A surface made largely of exposed helix, with tyrosines set among serines, lysines and an isoleucine, poses a mixed chemical problem. A binder has to cover rings and hydrocarbon while leaving hydroxyls and charges with partners, or with access to water. Here that surface belongs to the CRISPR-associated endoribonuclease Cas2 from Nanoarchaeota, and the binder is a nanobody.

Target sequence: MQYKINMYAIVVYDVNVSRQNQIREFLRKYLYHVQRSVFEGEISPSSLYYMKKILQSYIGETDSLIIYVLRDKSCLMDKIVLGEDKDLQIY

Starting nanobody: QVQLQESGGGLVQAGGSLRLSCKASGIIFSILIMTWYRQAPGKERELVALINPDGDTFTVDSVKGRFTISRDNVQNTVYLEMNNLKPEDTAVYYCNAYDGDRGVEYWGQGTQVTVSS

Predicted complex (target, then binder):
């Protein structure tokens, strides 16, 4: 059975400072930058596969990167923001 | 029946060039993510380069600037152009296709690339 539903991904990472910019710039191509090390957004299954493969090649021995995948955006009942709601500025 | 057929491997001297090809049949090529992997003796298979349906490409740092992945949707073929080859590039190169609509991967049989000093 084929499924053509965009999924919703949340990427959270804790990586060596030497790799942070590379990962950040790459993730901006696919997802929205919502916190220093948090990205989220809608993504097709093909783009998720592509993104995952490239991220895996960036990750070093001490790094951690987690991708939470929701079936679709509607599974996110609410997004509650406390404090300032902003995109991170380009450094 | 889905088939991936690699070609273009061989023996080349260091500094030389090769172009690998992988022709896909039995599947809608234009929707595939195409990936080249390589496996050197005694090592794990590693990603080399990939290209998504939109034409965006990625190449690992160890071969960046020397290897270029491309695709021809008319010929149902993905290419890996390898320039300035080094002995450490010696490996069996595998073609991989991912069909995002079906959630399935396909693998070719591999083609040997040997770079002599």
């Amino acid at each position: 059975m084929q499924y053509k539903i965009n999924m919703y991904a949340i990427v959270v990472y804790d990586v060596n400072v030497s790799r942070q910019n590379q990962i950040r710039e790459f993730l901006r191509k696919y997802l929205y930058h919502v916190q220093r090390s948090v990205f989220e957004g809608e993504i097709s299954p093909s783009s998720l596969y592509y993104m995952k493969k490239i991220l895996q090649s960036y990750i070093g021995e001490t790094d951690s990167l987690i991708i939470y995948v929701l079936r679709d955006k509607s599974c996110l009942m609410d997004k509650i923001v406390l404090g300032e709601d902003k995109d991170l500025q380009i450094y | 029946q889905v088939q991936l057929q690699e070609s273009g491997g061989g023996l080349v001297q260091a500094g030389g060039s090769l172009r690998l090809s992988c022709k896909a049949s039995g599947i809608i090529f234009s929707i595939l993510i195409m990936t080249w992997y390589r496996q050197a003796p005694g090592k794990e298979r590693e990603l080399v380069a990939l290209i998504n349906p939109d034409g965006d490409t990625f190449t690992v740092d160890s071969v960046k600037g020397r290897f270029t992945i491309s695709r021809d949707n008319v010929q149902n073929t993905v290419y890996l152009e390898m320039n300035n080859l080094k002995p450490e590039d010696t490996a069996v190169y595998y073609c991989n296709a991912y069909d995002g609509d079906r959630g399935v991967e396909y693998w070719g049989q591999g083609t040997q690339v040997t770079v002599s000093s």

All structures and binding outcomes described here are computed, and none comes from an experiment. Residues are numbered sequentially along each chain, not by an antibody scheme. Each design makes one replacement in the template, the best design so far, which at first is the starting nanobody.

## Design 1: I33F

The binder's Ile33, in CDR1, rests against target Ser46, Tyr49 and Tyr50. What does a phenylalanine do here?

Prediction: The replacement is predicted to weaken binding, and Ile33 stays. The variant has no reliable modelled placement, so its contacts are unknown. A rigid ring may be too bulky for the space beside the target's tyrosines.

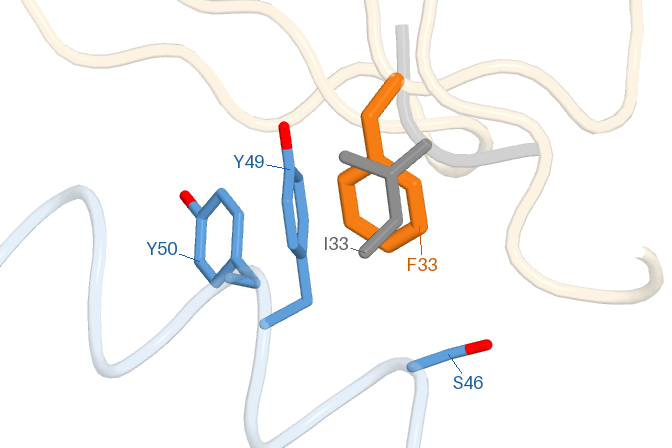
I33F, with the old side chain in gray, the new one in orange, and target Ser46, Tyr49 and Tyr50 in blue. Only one of the repeated predictions is pictured each time, with dashes for its possible hydrogen bonds; a bond that most other predictions lack is treated as absent in the text.

## Design 2: T57P

Thr57, in the binder's CDR2, only grazes target Tyr50. How does proline fare in its place?

Prediction: Predicted binding is much stronger, and T57P enters the template. Proline also just brushes Tyr50, and binder Asp101 loses its packing against target Lys4, so the contacts do not explain the gain. Proline restricts the backbone and may hold CDR2 in a shape suited to binding.

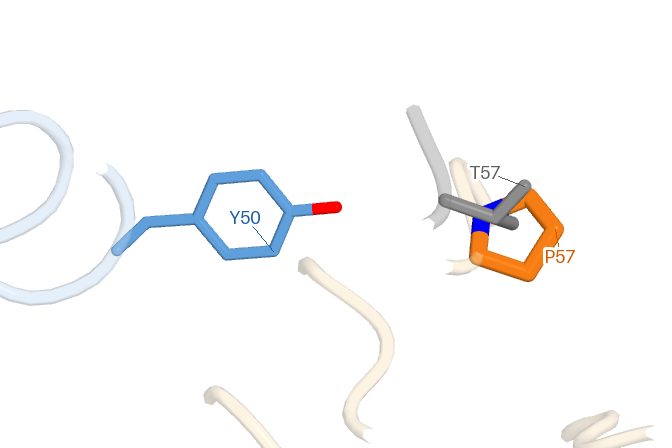
T57P beside target Tyr50.

## Design 3: L50E

In the template, Leu50 of the binder's CDR2 lies against target Tyr50 and Lys53. What follows when it becomes glutamate?

Prediction: Predicted binding is much weaker, so leucine is kept. No dependable arrangement of the complex emerges. Although glutamate could in principle pair with the lysine, the likely cost of burying a charge and losing leucine's nonpolar surface seems to dominate.

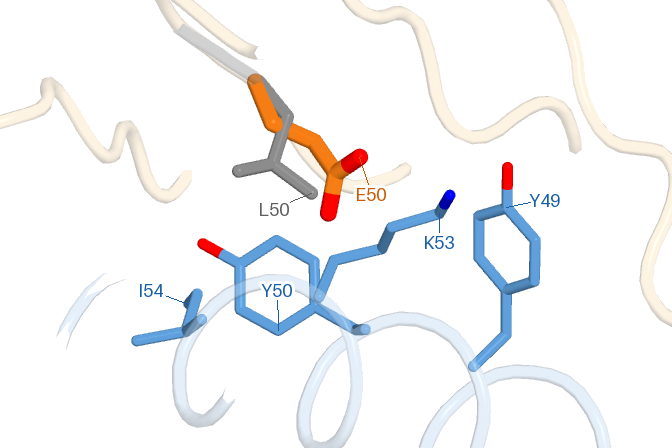
L50E laid onto the template's pose, with target Tyr49, Tyr50, Lys53 and Ile54.

## Design 4: F58Y

The binder's Phe58, in CDR2, sits against target Ile54, Ser57 and Tyr58. What is the effect of adding a hydroxyl to its ring?

Prediction: This is predicted to weaken binding greatly, and the template is unchanged. The variant cannot be placed with confidence. The hydroxyl may lack room, or may have to shed water without finding a good partner.

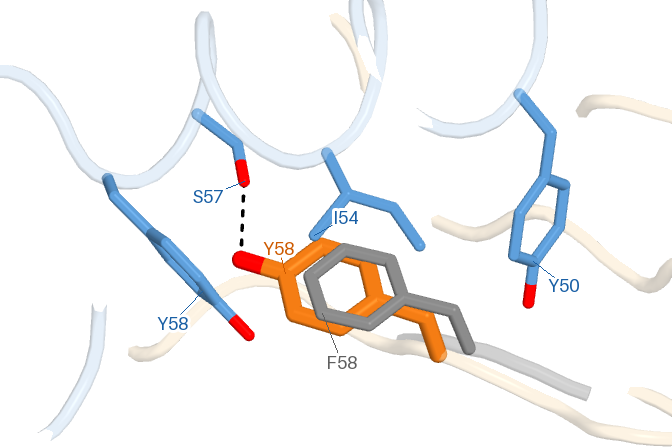
F58Y among target Tyr50, Ile54, Ser57 and Tyr58.

## Design 5: Y98K

Tyr98, in the binder's CDR3, leans on target Tyr49. How does a lysine compare?

Prediction: Binding is predicted to be far weaker, and Tyr98 remains. There is no trustworthy structure from which to read new contacts. A flexible, charged chain probably cannot reproduce the broad surface that a ring offers to Tyr49.

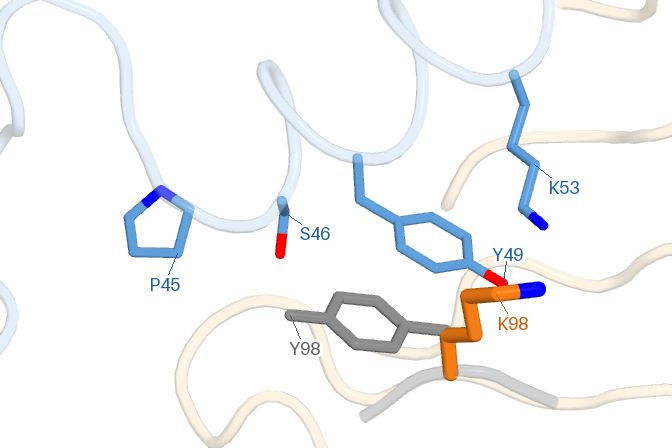
Y98K laid onto the template's pose, with target Pro45, Ser46, Tyr49 and Lys53.

## Design 6: D101G

The binder's Asp101, in CDR3, forms a salt bridge with target Lys4. What happens when glycine takes its place?

Prediction: Predicted binding is weaker, so the aspartate is retained. Gly101 makes no consistent contact with the target. Loss of the charge pair is the simplest explanation, though a looser loop could contribute.

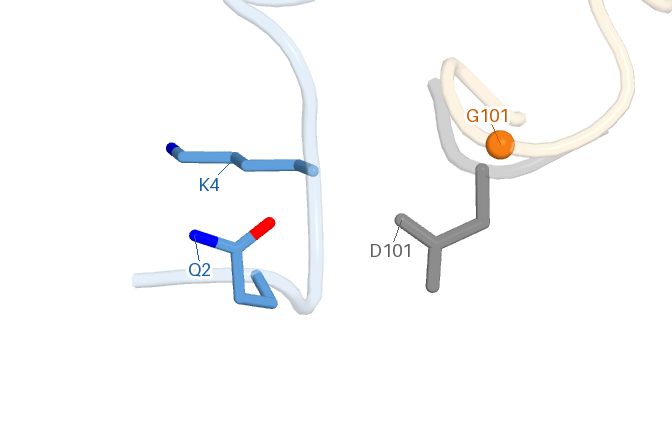
D101G near target Gln2 and Lys4.

## Design 7: G103L

Gly103, in the binder's CDR3, has no lasting contact with the target. What does a leucine do there?

Prediction: It is predicted to strengthen binding, and G103L joins T57P in the template. Leu103 nestles against target Met7 and Pro45. Both are nonpolar, so the gain plausibly comes from covering a hydrophobic patch that glycine cannot reach.

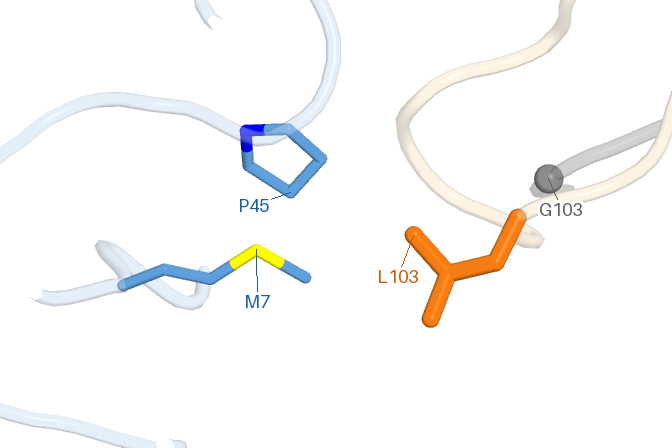
G103L with target Met7 and Pro45.

## Design 8: D56G

Asp56, in the binder's CDR2, makes a backbone hydrogen bond to target Tyr50. What comes of removing its side chain?

Prediction: Predicted binding is much weaker, and Asp56 stays. Glycine preserves the backbone bond, so the contacts leave the loss unexplained. One possibility is that the added flexibility makes CDR2 more costly to order on binding.

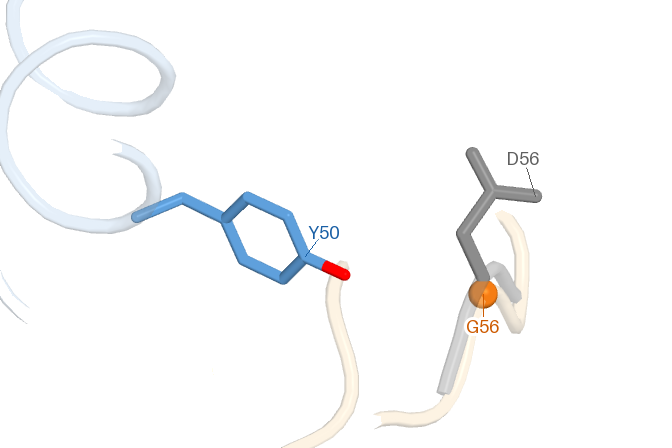
D56G beside target Tyr50.

## Design 9: N96M

The binder's Asn96, in CDR3, is hydrogen-bonded to target Tyr49. How does the design fare with methionine instead?

Prediction: The replacement is predicted to weaken binding and is dropped. Met96 presses against Tyr49 without the hydrogen bond, and binder Leu50 loses contact with target Lys53. Nonpolar packing here appears not to repay the loss of a polar partner for the tyrosine.

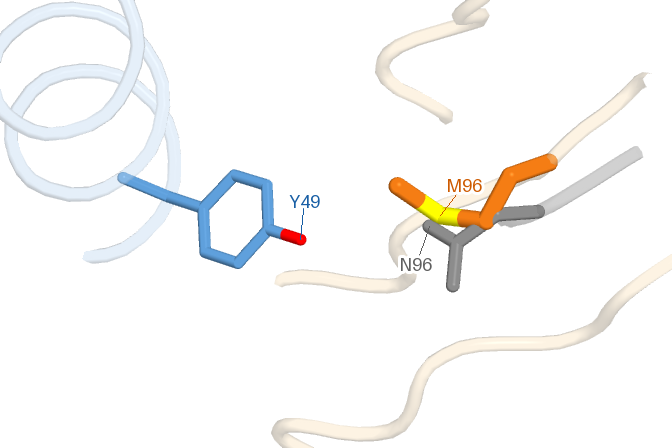
N96M beside target Tyr49.

## Design 10: Y98H

The ring of binder Tyr98 lies against target Tyr49. What happens with histidine, another aromatic residue, at this CDR3 position?

Prediction: Predicted binding is far weaker, and the template keeps its tyrosine. The variant's position on the target is uncertain. Aromatic character alone seems insufficient, perhaps because histidine is smaller and more polar.

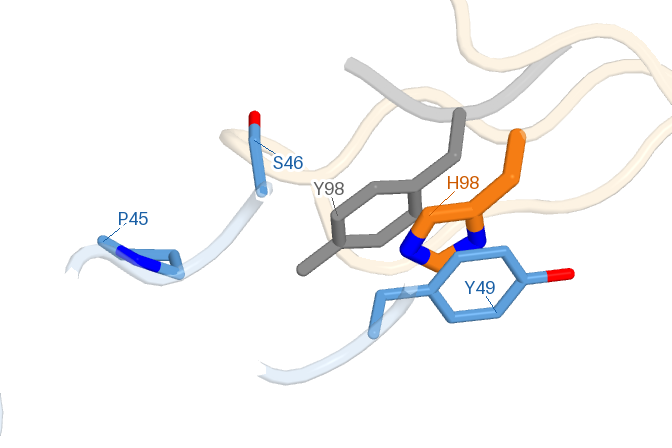
Y98H with target Pro45, Ser46 and Tyr49.

## Design 11: R102Y

Arg102, in the binder's CDR3, makes no regular contact with the target. What is the effect of a tyrosine?

Prediction: Predicted binding is essentially unchanged, and the replacement is not carried forward. Tyr102 meets target Met1 and Gln2. Target Tyr3 also gains a backbone-to-backbone hydrogen bond with binder Asp101 and packing from binder Leu103. These contacts lie at the start of the target chain, which may be mobile enough that ordering it cancels the benefit.

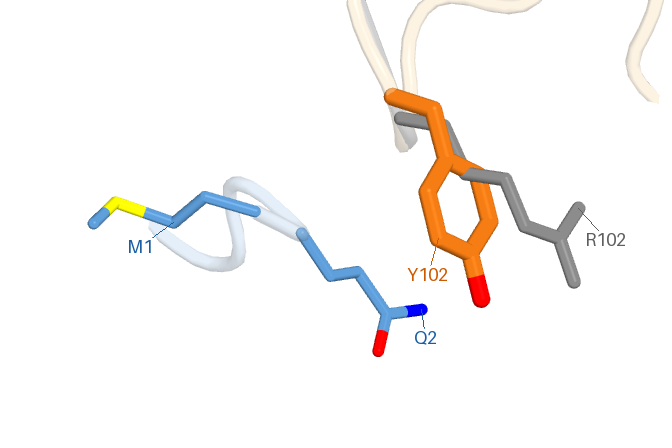
R102Y with target Met1 and Gln2.

## Design 12: Y98I

Binder Tyr98 contacts target Tyr49 from CDR3. How does the branched, nonpolar isoleucine compare?

Prediction: It is predicted to weaken binding sharply, so Tyr98 stays. Ile98 still touches Tyr49, but binder Glu105 loses its hydrogen bond to that residue. Binder Leu50 also parts from target Lys53, and binder Leu103 from target Pro45. Together with the lysine and histidine results, this suggests that tyrosine's large, flat ring helps seat the surrounding interface.

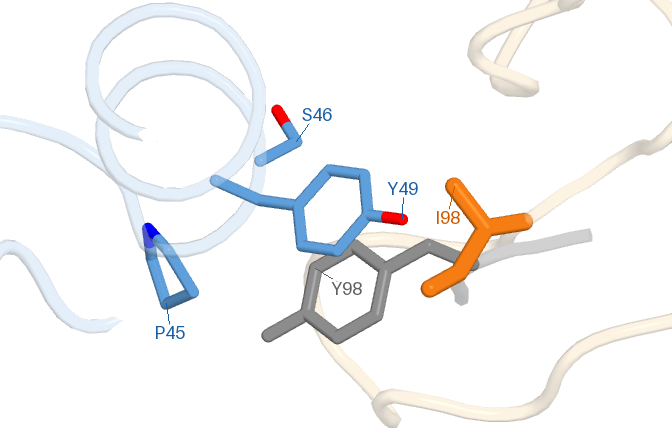
Y98I with target Pro45, Ser46 and Tyr49.

## Design 13: F58W

Phe58 of the binder's CDR2 covers target Ile54, Ser57 and Tyr58. What does the larger ring system of tryptophan do?

Prediction: Predicted binding is much weaker, and Phe58 is kept. Trp58 lies against target Ile54 and Ser57 and hydrogen-bonds to target Tyr58, while binder Leu50 loses contact with target Lys53. Tyrosine and tryptophan both add bulk and a polar group, so this spot seems best matched by a plain phenyl ring.

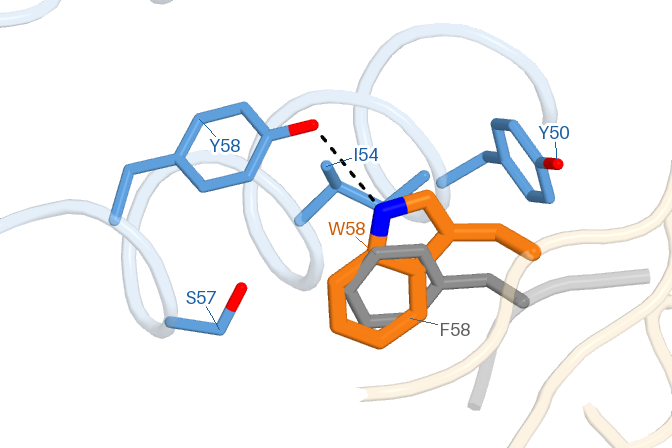
F58W among target Tyr50, Ile54, Ser57 and Tyr58.

## Design 14: G100K

The binder's Gly100, in CDR3, lightly brushes target Pro45 and Ser46. What follows when it becomes lysine?

Prediction: The replacement is predicted to weaken binding greatly and is set aside. No reliable bound structure is obtained. The loop may pass too close to the target to fit a long side chain, or may need a backbone turn that glycine adopts most easily.

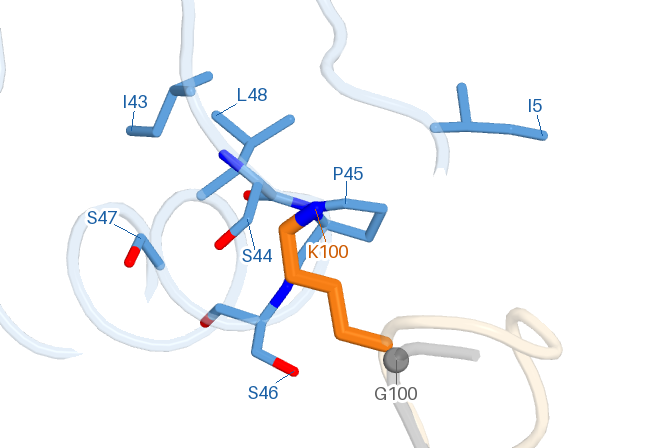
G100K laid onto the template's pose, with target residues including Ser44, Pro45, Ser46 and Ser47.

## Design 15: E105Q

Glu105, in the binder's CDR3, both rests against target Tyr49 and hydrogen-bonds to it. How does glutamine, similar in size but neutral, fare?

Prediction: Predicted binding is far weaker, and Glu105 remains. The complex is too uncertain to show what glutamine touches. A carboxylate generally accepts a hydrogen bond from tyrosine more strongly than an amide does, which may explain the difference.

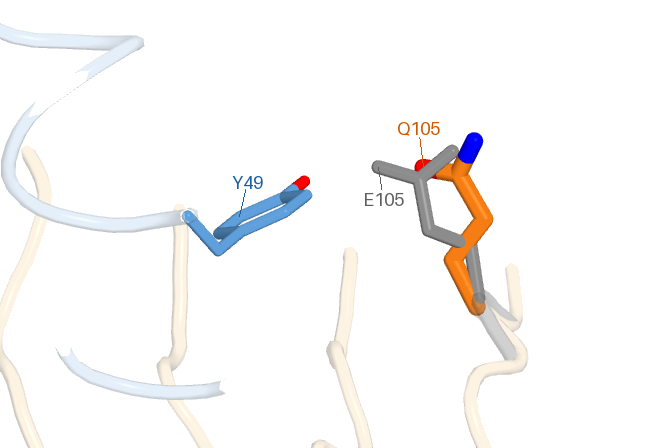
E105Q laid onto the template's pose, with target Tyr49.

## Design 16: P57I

Pro57, in the binder's CDR2, makes only glancing contact with target Tyr50. What happens with isoleucine there?

Prediction: Binding is predicted to be much weaker, so proline stays. Ile57 touches Tyr50 just as lightly, but binder Asp56 loses its backbone hydrogen bond to that tyrosine. Since both threonine and isoleucine fall well short of proline, backbone shape probably matters more here than hydrophobic surface.

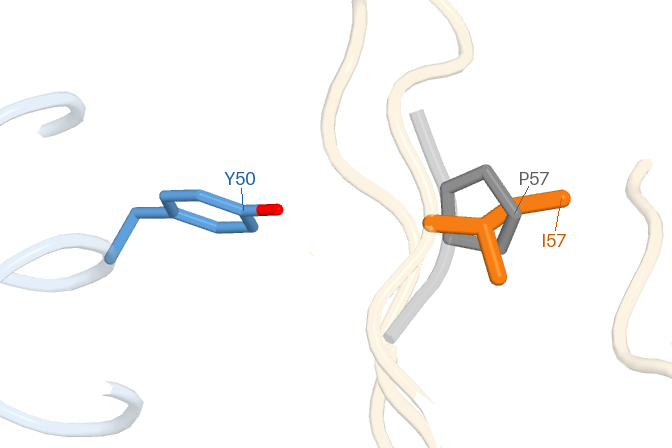
P57I beside target Tyr50.

## Design 17: I33V

Ile33 of the binder's CDR1 contacts target Ser46, Tyr49 and Tyr50. What is the effect of valine, one carbon smaller?

Prediction: Predicted binding is stronger, and I33V enters the template. Val33 keeps the contacts with Ser46 and Tyr49 but gives up Tyr50, while binder Asp101 regains a salt bridge to target Lys4 that the preceding template lacks. The smaller residue may let the nanobody settle more comfortably, which would also fit the result with phenylalanine.

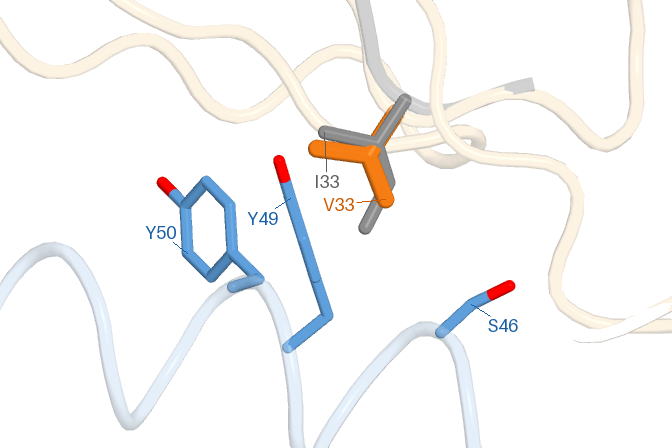
I33V with target Ser46, Tyr49 and Tyr50.

## Design 18: V33S

The binder's Val33 now sits against target Ser46 and Tyr49. How does the smaller, polar serine compare?

Prediction: It is predicted to weaken binding greatly, and valine is retained. Ser33 touches only Tyr49, and the salt bridge between binder Asp101 and target Lys4 disappears. The position seems to need some nonpolar bulk, with valine nearest the ideal among the residues tried.

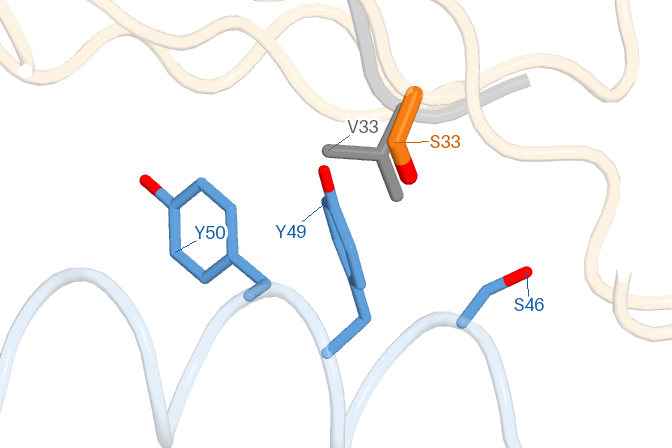
V33S with target Ser46, Tyr49 and Tyr50.

## What the target wants

The best design overall is I33V+T57P+G103L. Its predicted binding is much stronger than that of the starting nanobody, although the modelled interface carries only moderate confidence.

Final nanobody: QVQLQESGGGLVQAGGSLRLSCKASGIIFSILVMTWYRQAPGKERELVALINPDGDPFTVDSVKGRFTISRDNVQNTVYLEMNNLKPEDTAVYYCNAYDGDRLVEYWGQGTQVTVSS

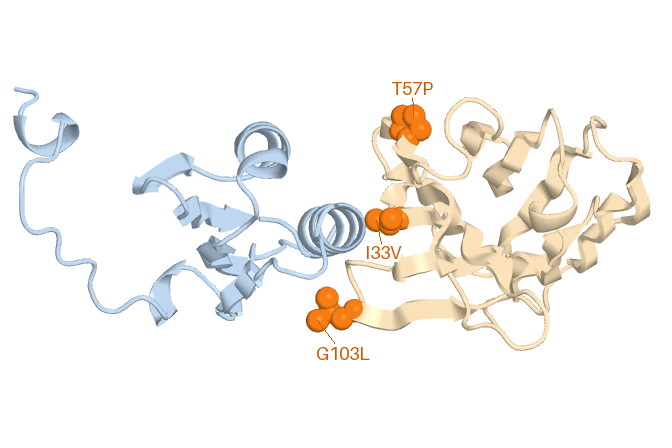
The whole final complex, with the target in pale blue, the binder in pale orange and the side chains that differ from the start as orange spheres.

The predictions favor a binder that surrounds target Tyr49 with both packing and polar partners. On the binder, that means a compact valine at 33, a tyrosine ring at 98, and hydrogen bonds from Asn96 and the charged Glu105. Farther along the helix, they favor nonpolar Leu50 against target Tyr50, Lys53 and Ile54, and Phe58 against target Ile54, Ser57 and Tyr58. Binder Asp56 and Pro57 seem to serve mainly by shaping CDR2. Binder Tyr37 hydrogen-bonds to target Lys53 and binder Asn52 touches target Tyr50, but neither is tested by replacement.

At the edge of the site, the predictions favor an acidic residue at binder position 101 for target Lys4, a leucine at 103 for target Met7 and Pro45, and glycine over lysine at 100. They disfavor a charge in place of binder Leu50, larger or more polar rings at 58, a bulky or polar residue at 33, and loss of the ring or hydrogen bonds that meet target Tyr49. Extra contacts with the start of the target chain bring no predicted gain.